# Mutating a Two-Helix Face Against UPF0235 Protein A2Z13_02755

The target is UPF0235 protein A2Z13_02755, a bacterial protein.

Target sequence: MTGTSAAFSVRVLPRSAREEVAGIAGDAVRIRLKAPAVENRANEALVRFLSRALGVPCGQVELLAGQRTRHKVVRIHGMSREEIFRRLGLEQPPDQAASLR

Starting binder sequence: SPPFYEEFDRQLKRVFEELFREAEESGELEEFREARGVMREIARAFPLSDEIEEIYRRFLKRFREVEEEAAQ

Predicted complex (target, then binder):
């Protein structure tokens, strides 16, 4: 679906024994990675992990922010937030205030 | 359905709110520094709506307060 994309917060849990989705806390998806959280290795690992977990090319996974921090913001192109969370095995938290919805 | 930019704006608002909340809950200066870094990267990449700018302003005020407390 061209034009569809979603951004969400990720909290990287570094230096883990395996790479996996570790649940959600608040609005942040917790993802275990083997790499340290604060370098290009972690960023590359996160992109590859999400590409595999969501079944999208790596080019559709964009790191918007958090290049050097455990807190990262990711944008997935071609997939809605609801579908992303479903494929990650997560319940979608409330998106925002109910004023327009 | 809302226009594309309104949906993305809501997603960014949630991101800013989450970063602020996590930093505040931790009370740790390092967590505020990380959150500020992420917010700045987004602010440089995208125009922020008035709502998000207000969240960012409140965050920066709170961060300054935490810095001052840590320096005492």
């Amino acid at each position: 679906m061209t034009g569809t994309s979603a951004a969400f917060s990720v909290r990287v849990l570094p230096r883990s024994a395996r790479e996996e989705v570790a649940g959600i806390a608040g609005d942040a998806v917790r993802i275990r990675l083997k790499a340290p959280a604060v370098e290009n290795r972690a960023n590359e690992a996160l992109v590859r992990f999400l590409s595999r977990a969501l079944g999208v090319p790596c080019g559709q996974v964009e790191l918007l922010a958090g290049q050097r921090t455990r807190h990262k913001v990711v944008r997935i192109h071609g997939m809605s937030r609801e579908e992303i969370f479903r494929r990650l095995g997560l319940e979608q938290p409330p998106d925002q205030a109910a004023s327009l919805r | 359905s809302p226009p594309f930019y309104e949906e993305f704006d809501r997603q960014l608002k949630r991101v800013f709110e989450e970063l602020f909340r996590e930093a505040e809950e931790s009370g740790e200066l390092e967590e505020f520094r990380e959150a500020r870094g992420v917010m700045r990267e987004i602010a440089r990449a995208f125009p922020l709506s008035d709502e998000i700018e207000e969240i960012y302003r409140r965050f920066l005020k709170r961060f300054r307060e935490v810095e001052e407390e840590a320096a005492q």

Every structure and every binding effect described here is a computed prediction; none has been measured.

## E18S

E18 sits on the binder's helix 1. It packs against the target's G26, D27 and A28 and hydrogen-bonds to the backbone of D27, but its negative charge also lies close to the acidic side chain of D27. The mutation replaces it with a small, neutral serine.

The mutant outperforms the starting design in silico and becomes the running best. S18 makes only light contact with the target's S9, D27 and A28, and E34, on helix 2, no longer packs against H71. With contacts lost rather than gained, the likeliest benefit is relief of the repulsion between two acids.

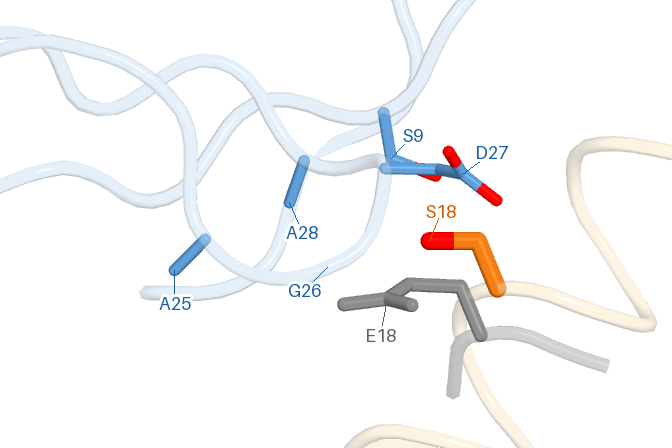
E18S, with the old side chain in gray, the new one in orange and target residues S9, A25, G26, D27 and A28 in blue. Dashes in these pictures mark polar contacts in a single prediction; a bond that most other predictions lack is treated as absent in the text.

## V15T

V15, also on helix 1, packs against F8 and V73 of the target. Threonine is similar in size but carries a hydroxyl group.

The mutant underperforms in silico, and the running best stays as it is. T15 still packs against V73 but loses the target's F8. A polar group probably suits this greasy spot less well than a purely hydrophobic one.

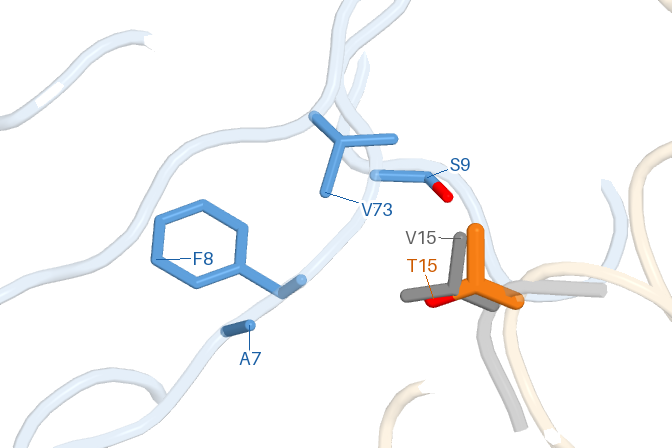
V15T beside target residues A7, F8, S9 and V73.

## V38Y/E41L

Both mutations fall on helix 2. V38 packs against the target's H71; E41 packs against A65 and hydrogen-bonds to the backbone of G66. Tyrosine brings a much larger ring to the first position, and leucine removes the charge and hydrogen-bonding ability of the second.

The predicted loss is large, and the pair is dropped. The model settles on no reliable placement for this mutant, so there are no new contacts to interpret. Tyrosine's bulk and the loss of E41's polar group are both plausible causes, and the pair does not separate them.

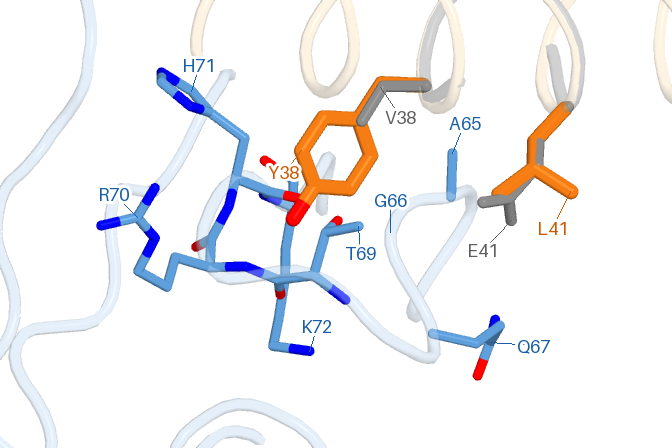
V38Y/E41L laid onto the earlier design's pose, near target residues A65, G66, Q67, T69, R70, H71 and K72.

## R14A/E22L

R14 and E22 lie on helix 1. In the running best, R14 packs along the target's R81 despite their matching charges, while E22 hydrogen-bonds to the backbone of A28. Alanine shortens the first side chain to a stub; leucine makes the second hydrophobic.

This mutant underperforms in silico and is not carried forward. A14 just grazes the target's D27, and L22 has only light contact with A28 and H71. The arginine's reach and the glutamate's hydrogen bond are lost together, so neither mutation can be blamed alone.

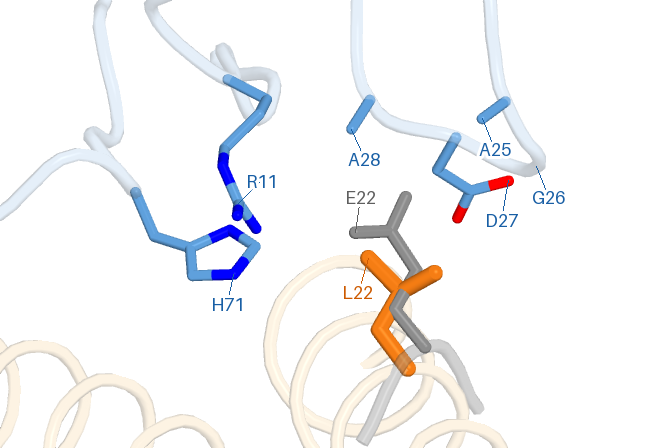
E22L beside target residues R11, A25, G26, D27, A28 and H71.

## E34R

E34, on helix 2, packs against the target's T69 and R70, forms a salt bridge with R70 and hydrogen-bonds to the backbone of H71. Arginine reverses its charge.

On its own, this mutation brings a large predicted loss, and the running best is kept. The mutant has no dependable modelled pose, so its contacts cannot be read. The probable reason is simple: a positive side chain now faces the positive R70, where an attraction used to be.

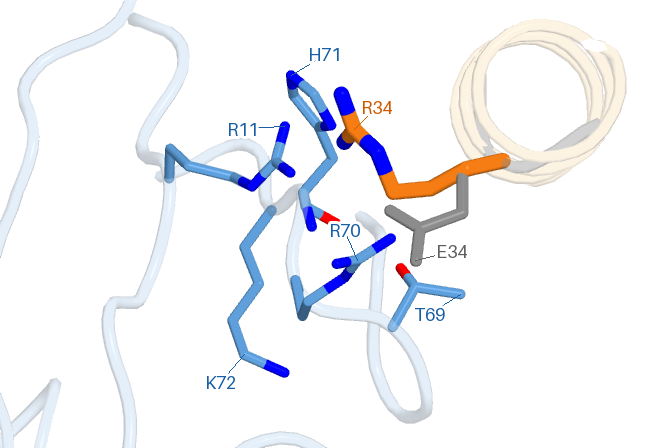
E34R laid onto the earlier design's pose, near target residues R11, T69, R70, H71 and K72.

## E17M/E34Q

E17, on helix 1, has no steady contact with the target. E34 has the T69, R70 and H71 contacts just described. Methionine gives the first position a long hydrophobic side chain, while glutamine keeps much of glutamate's shape at the second but not its charge.

The double mutant underperforms in silico and is set aside. M17 gains packing against the target's L100, and the binder's F4 now packs against G3. Q34 still packs against T69 and H71 but has no salt bridge with R70. That lost charge pairing may outweigh the new hydrophobic contacts, though E17M is not tested separately.

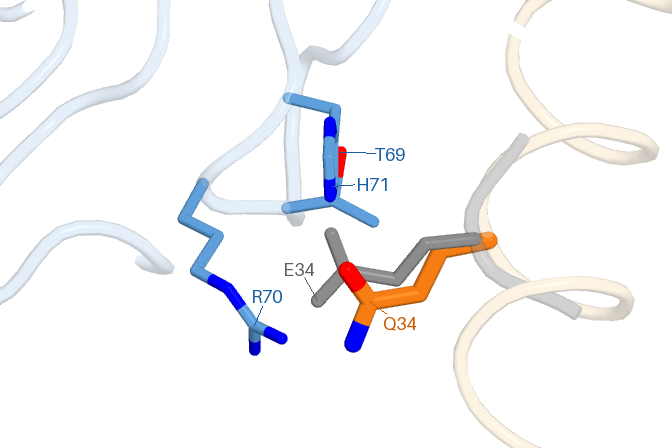
E34Q beside target residues T69, R70 and H71.

## V15M

Position 15 is mutated again, from the valine that packs against the target's F8 and V73. Methionine is also hydrophobic, but longer and more flexible.

The predicted loss is large, so valine stays. M15 keeps V73 but not the target's F8, and the disturbance spreads: the binder's F8 no longer packs against R75, Q11 loses its hydrogen bond to the backbone of S5, and R14 comes away from R81. A new contact between the binder's F4 and R75 does not make up for this. Methionine's length probably fits poorly here.

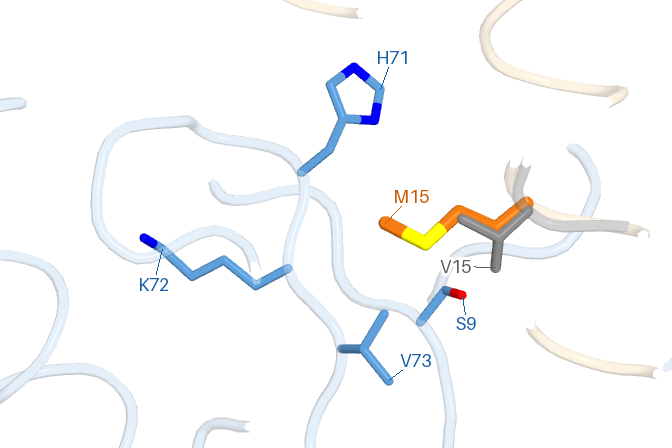
V15M, with the old binder laid onto the new pose, near target residues S9, H71, K72 and V73.

## V15I/L19I

Two helix 1 positions change to isoleucine. V15 packs against the target's F8 and V73, and L19 packs against H71. The first mutation adds a little hydrophobic bulk; the second rearranges the same number of carbons.

This mutant outperforms in silico and replaces the running best. I15 keeps both of valine's contacts and adds A7, while I19 still packs against H71. The extra hydrophobic contact at position 15 is a reasonable explanation, but L19I may contribute too.

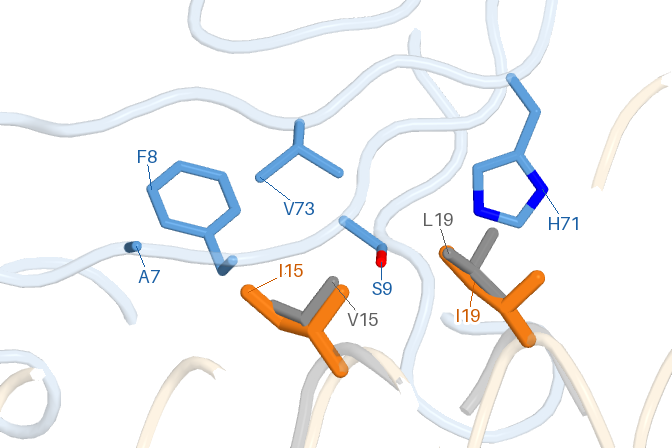
V15I/L19I beside target residues A7, F8, S9, H71 and V73.

## Q11E/V38T

Q11, on helix 1, packs against the target's A6 and hydrogen-bonds to the backbone of S5 and A7. V38, on helix 2, lightly touches A65, G66, T69, H71 and V73. Glutamate adds a negative charge at position 11, and threonine a hydroxyl at position 38.

The mutant underperforms in silico, leaving the running best in place. Yet several contacts appear: T38 hydrogen-bonds to T69 and to the backbone of H71, and E22 forms a salt bridge with R30. On the other side of the ledger, E11 loses the hydrogen bond to S5, and F46 no longer packs against L64. The contacts alone do not settle why the balance is unfavorable.

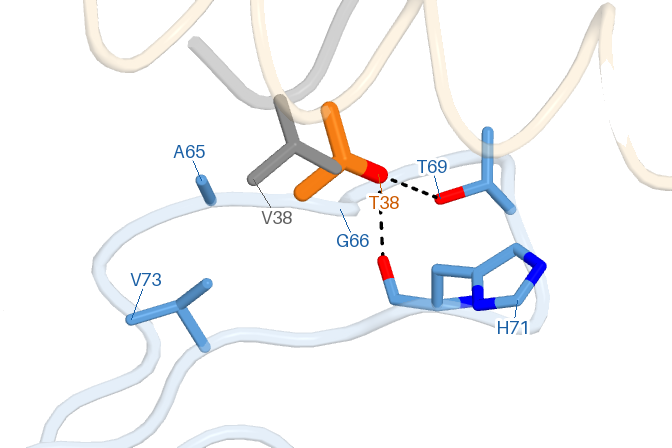
V38T beside target residues A65, G66, T69, H71 and V73.

## G37E/V38T

G37, on helix 2, makes no steady contact with the target, and V38 has the same light contacts as before. Here V38T is paired with a glutamate at the neighboring position.

The prediction is essentially unchanged, and the mutant is not adopted. E37 forms a salt bridge with the target's R68 and packs against T69, while T38 again hydrogen-bonds to T69 and to the backbone of H71. These added polar contacts bring no net predicted gain, perhaps because they replace favorable interactions with water.

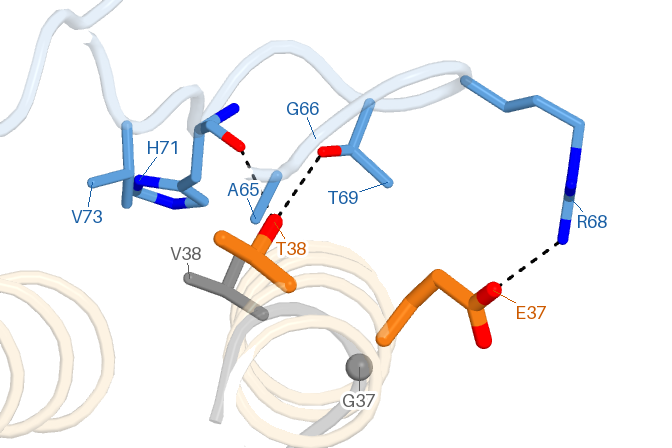
G37E/V38T beside target residues A65, G66, R68, T69, H71 and V73.

## R21E/E34L

R21, on helix 1, has no steady contact with the target. E34 packs against T69 in the present running best. One mutation reverses a charge away from the modelled contacts; the other replaces an acid with a hydrophobic side chain.

The mutant falls far behind in silico and is discarded. E21 still touches nothing steadily, while L34 packs against both T69 and R70. More packing does not rescue the design, probably because leucine cannot offer a negative charge to R70. R21E may add to the loss.

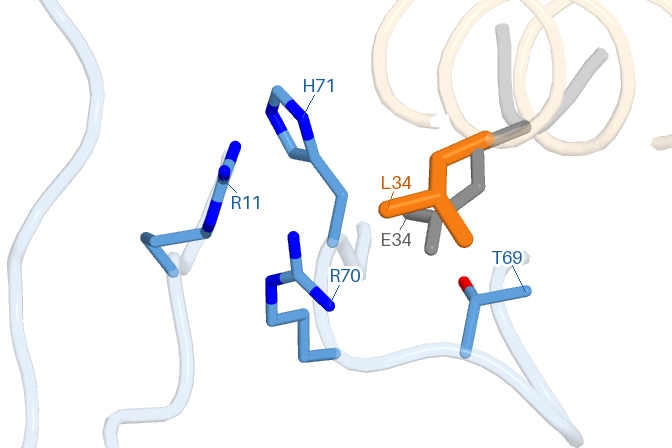
E34L beside target residues R11, T69, R70 and H71.

## I15V/E34L

This mutant returns position 15 to valine and again places leucine at position 34. I15 packs against the target's A7, F8 and V73; E34 packs against T69.

It also shows a large predicted loss, and both original residues stay. V15 gives up the contact with A7, and L34 keeps T69. Nearby, E30 forms a salt bridge with R70, but this does not restore the prediction. Less hydrophobic bulk at position 15 and a missing acid at position 34 are both plausible contributors.

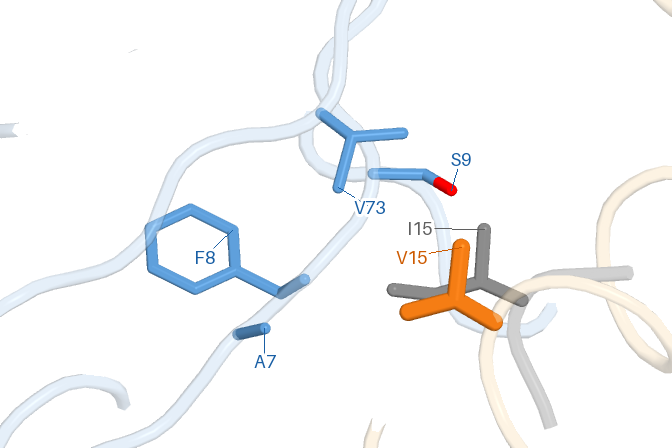
I15V beside target residues A7, F8, S9 and V73.

## F8L/V38T

The binder's F8, on helix 1, packs against the target's A7, L64 and R75. V38 makes its usual light contacts. Leucine keeps position 8 hydrophobic but removes the aromatic ring, and threonine returns at position 38.

The predicted loss is large, and the running best holds. L8 retains only a slight contact with R75, whereas T38 packs against A65 and hydrogen-bonds to T69 and to the backbone of H71. The smaller, non-aromatic side chain at position 8 probably accounts for much of the loss, although the mutant does not isolate it.

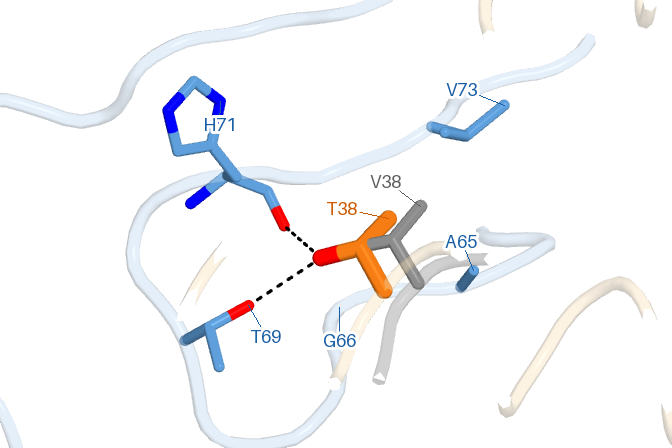
V38T, from the F8L/V38T mutant, beside target residues A65, G66, T69, H71 and V73.

## E34D/E41Q

Both positions are on helix 2. E34 packs against T69; E41 packs against A65 and hydrogen-bonds to the backbone of G66. Aspartate is a shorter acid, and glutamine is a neutral relative of glutamate.

The mutant performs on a par with the running best in silico and is not carried forward. D34 still packs against T69. Q41 keeps both of the old contacts and adds a hydrogen bond to Q67, while R14 stops packing against R81. The likely reason for so little change is that position 34 keeps its negative charge and position 41 its hydrogen-bonding ability.

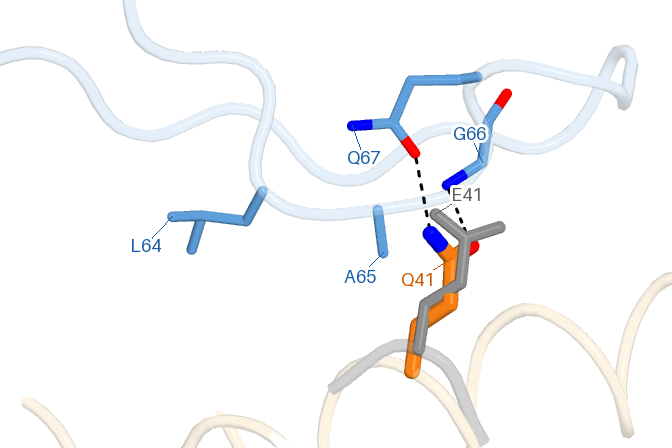
E41Q beside target residues L64, A65, G66 and Q67.

## Q11R/E34K

Q11 packs against the target's A6 and hydrogen-bonds to the backbone of S5 and A7, while E34 packs against T69. Both mutations introduce a positive charge, one on each helix.

The result is a large predicted loss, and neither mutation is kept. No trustworthy pose emerges, so the new contacts remain unknown. A positive charge near R70 is a likely problem at position 34; the part played by Q11R cannot be separated.

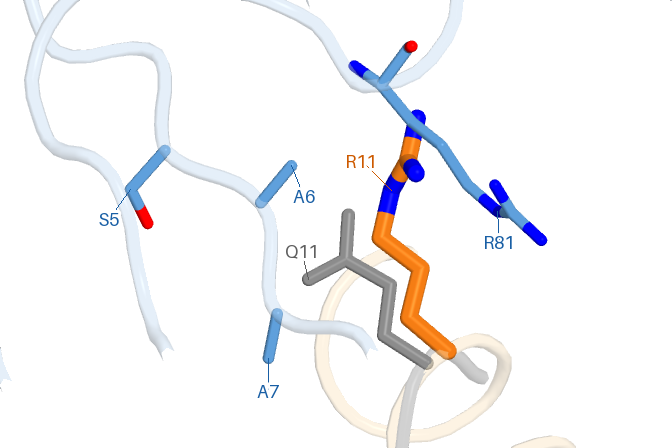
Q11R laid onto the earlier design's pose, near target residues S5, A6, A7 and R81.

## F8E/V38L

The binder's F8 packs against the target's A7, L64 and R75, and V38 lightly touches the strand and loop residues around H71. Glutamate puts a charge in place of the aromatic ring, and leucine enlarges the hydrophobic side chain at position 38.

This mutant underperforms in silico, so the running best is unchanged. E8 forms a salt bridge with R75 but loses A7 and L64. L38 packs against A65 and H71, E34 gains contacts with H71, and F46 packs against R75. The new charge pairing probably does not repay the lost hydrophobic packing at position 8.

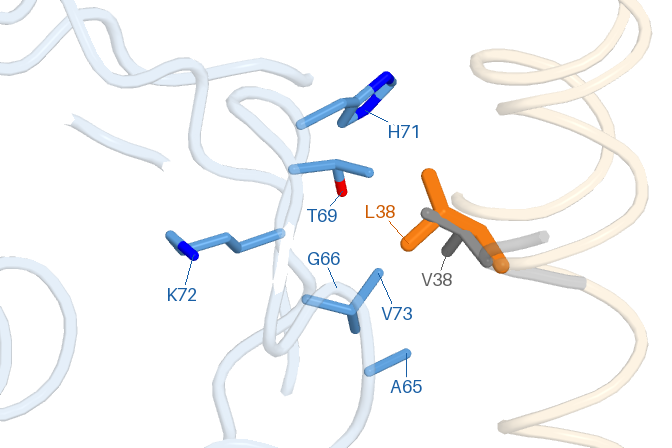
V38L beside target residues A65, G66, T69, H71, K72 and V73.

## R14D

R14, on helix 1, forms a salt bridge with the target's D27 and packs along R81, whose like charge is close by. Aspartate is shorter and reverses the charge.

The single mutation causes a large predicted loss, and arginine stays. D14 packs against Q96 instead. R21 takes up a salt bridge with D27, and E41 gains contacts with Q67, but neither compensates. The likely cost is the loss of a long, positive side chain facing an acidic residue.

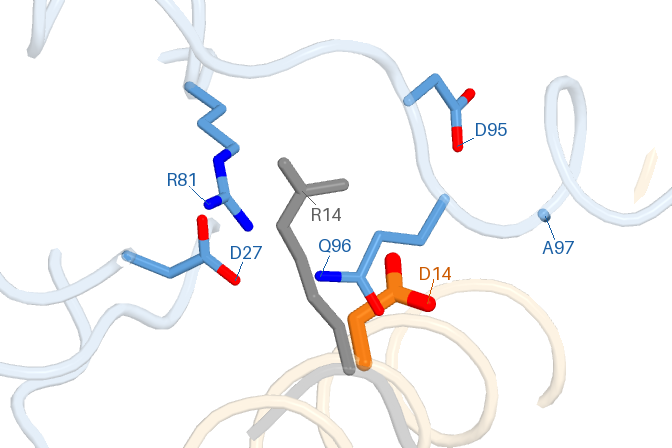
R14D beside target residues D27, R81, D95, Q96 and A97.

## Q11E/S18V

Q11 has its packing against A6 and its hydrogen bonds to the backbone of S5 and A7. S18, the serine introduced earlier, packs against D27. Glutamate adds charge at position 11, and valine makes position 18 hydrophobic.

The mutant underperforms in silico and is set aside. E11 keeps A6 and the hydrogen bond to A7 but loses the one to S5. V18 packs against D27 and A28. The lost hydrogen bond may matter, as may placing a nonpolar side chain beside a charged aspartate.

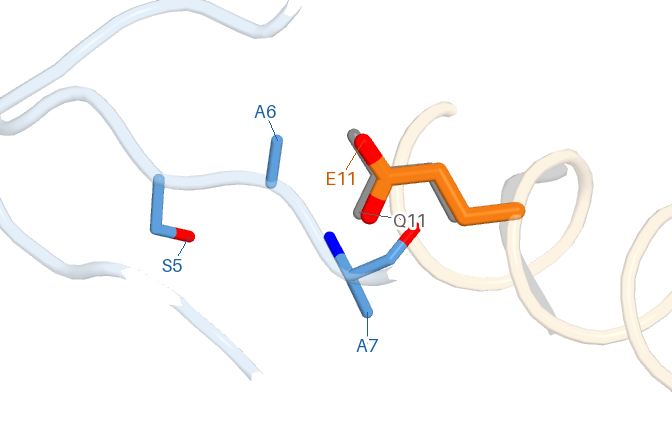
Q11E beside target residues S5, A6 and A7.

## E22I/G37E

E22, on helix 1, only lightly touches the target's A25, G26, D27, A28 and H71. G37, on helix 2, has no steady contact. Isoleucine replaces a charge with a hydrophobic side chain, and glutamate does the reverse, adding a charged side chain where there was none.

The mutant outperforms in silico and becomes the running best. I22 keeps light contact with A25, A28 and H71, E37 packs against T69, and E34 gains a hydrogen bond to the backbone of R70. Removing an acid from the neighborhood of D27 may help, but the two mutations arrive together and the credit remains shared.

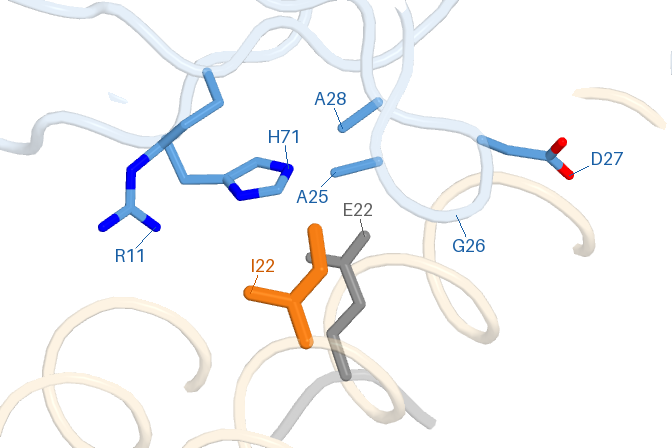
E22I beside target residues R11, A25, G26, D27, A28 and H71.

This last mutant is the overall best. It combines E18S, V15I/L19I and E22I/G37E, and its predicted improvement over the starting design is large.

Final binder sequence: SPPFYEEFDRQLKRIFESIFRIAEESGELEEFREAREVMREIARAFPLSDEIEEIYRRFLKRFREVEEEAAQ

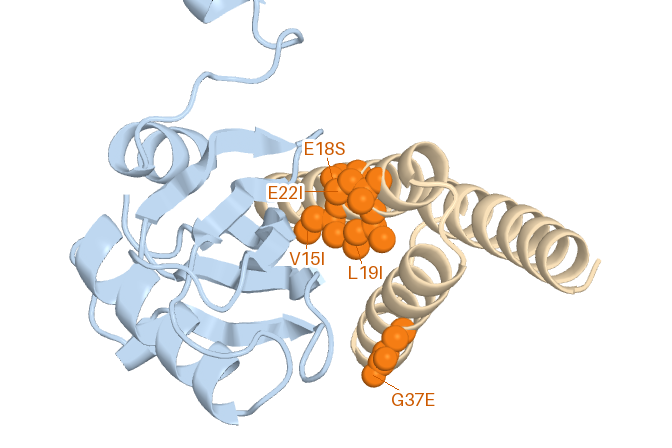
The whole final complex, with the target in pale blue, the binder in pale orange and the side chains that differ from the start as orange spheres.

## What this target wants from a binder

The predictions favor a hydrophobic strip on helix 1. Position 8 calls for a large aromatic side chain against L64 and R75; leucine and glutamate both appear in weaker mutants. Position 15 favors compact, branched hydrophobic bulk against A7, F8 and V73. Isoleucine appears in the best design, while threonine and methionine each do worse alone. Isoleucine is also accepted at position 19, against H71.

Around this strip, charge matters. Position 14 favors a long, positive side chain near D27, and aspartate there is costly. Position 18, also near D27, favors small and neutral serine over glutamate. Position 22 can be hydrophobic, though isoleucine's benefit is tied to G37E, and leucine fares poorly alongside R14A. At position 11, glutamine's hydrogen bonds to the backbone of S5 and A7 are worth keeping: every mutant that replaces it does worse, though always with a second mutation.

On helix 2, position 34 favors an acid beside R70. Aspartate is tolerated in its pairing, arginine alone is very costly, and the mutants with lysine, leucine or glutamine all lose ground. Position 41 needs a side chain that can hydrogen-bond to the backbone of G66, which glutamate and glutamine both do. Valine remains the choice at position 38; threonine is neutral at best in combination, and tyrosine appears only in a failed pair. Glutamate at position 37 is acceptable, with its own contribution unresolved.

The main things to avoid are positive charge facing R70, negative charge crowding D27, and polar or ill-fitting side chains in the hydrophobic strip. Extra contacts alone are a poor guide: several mutants gain them without any predicted gain in binding.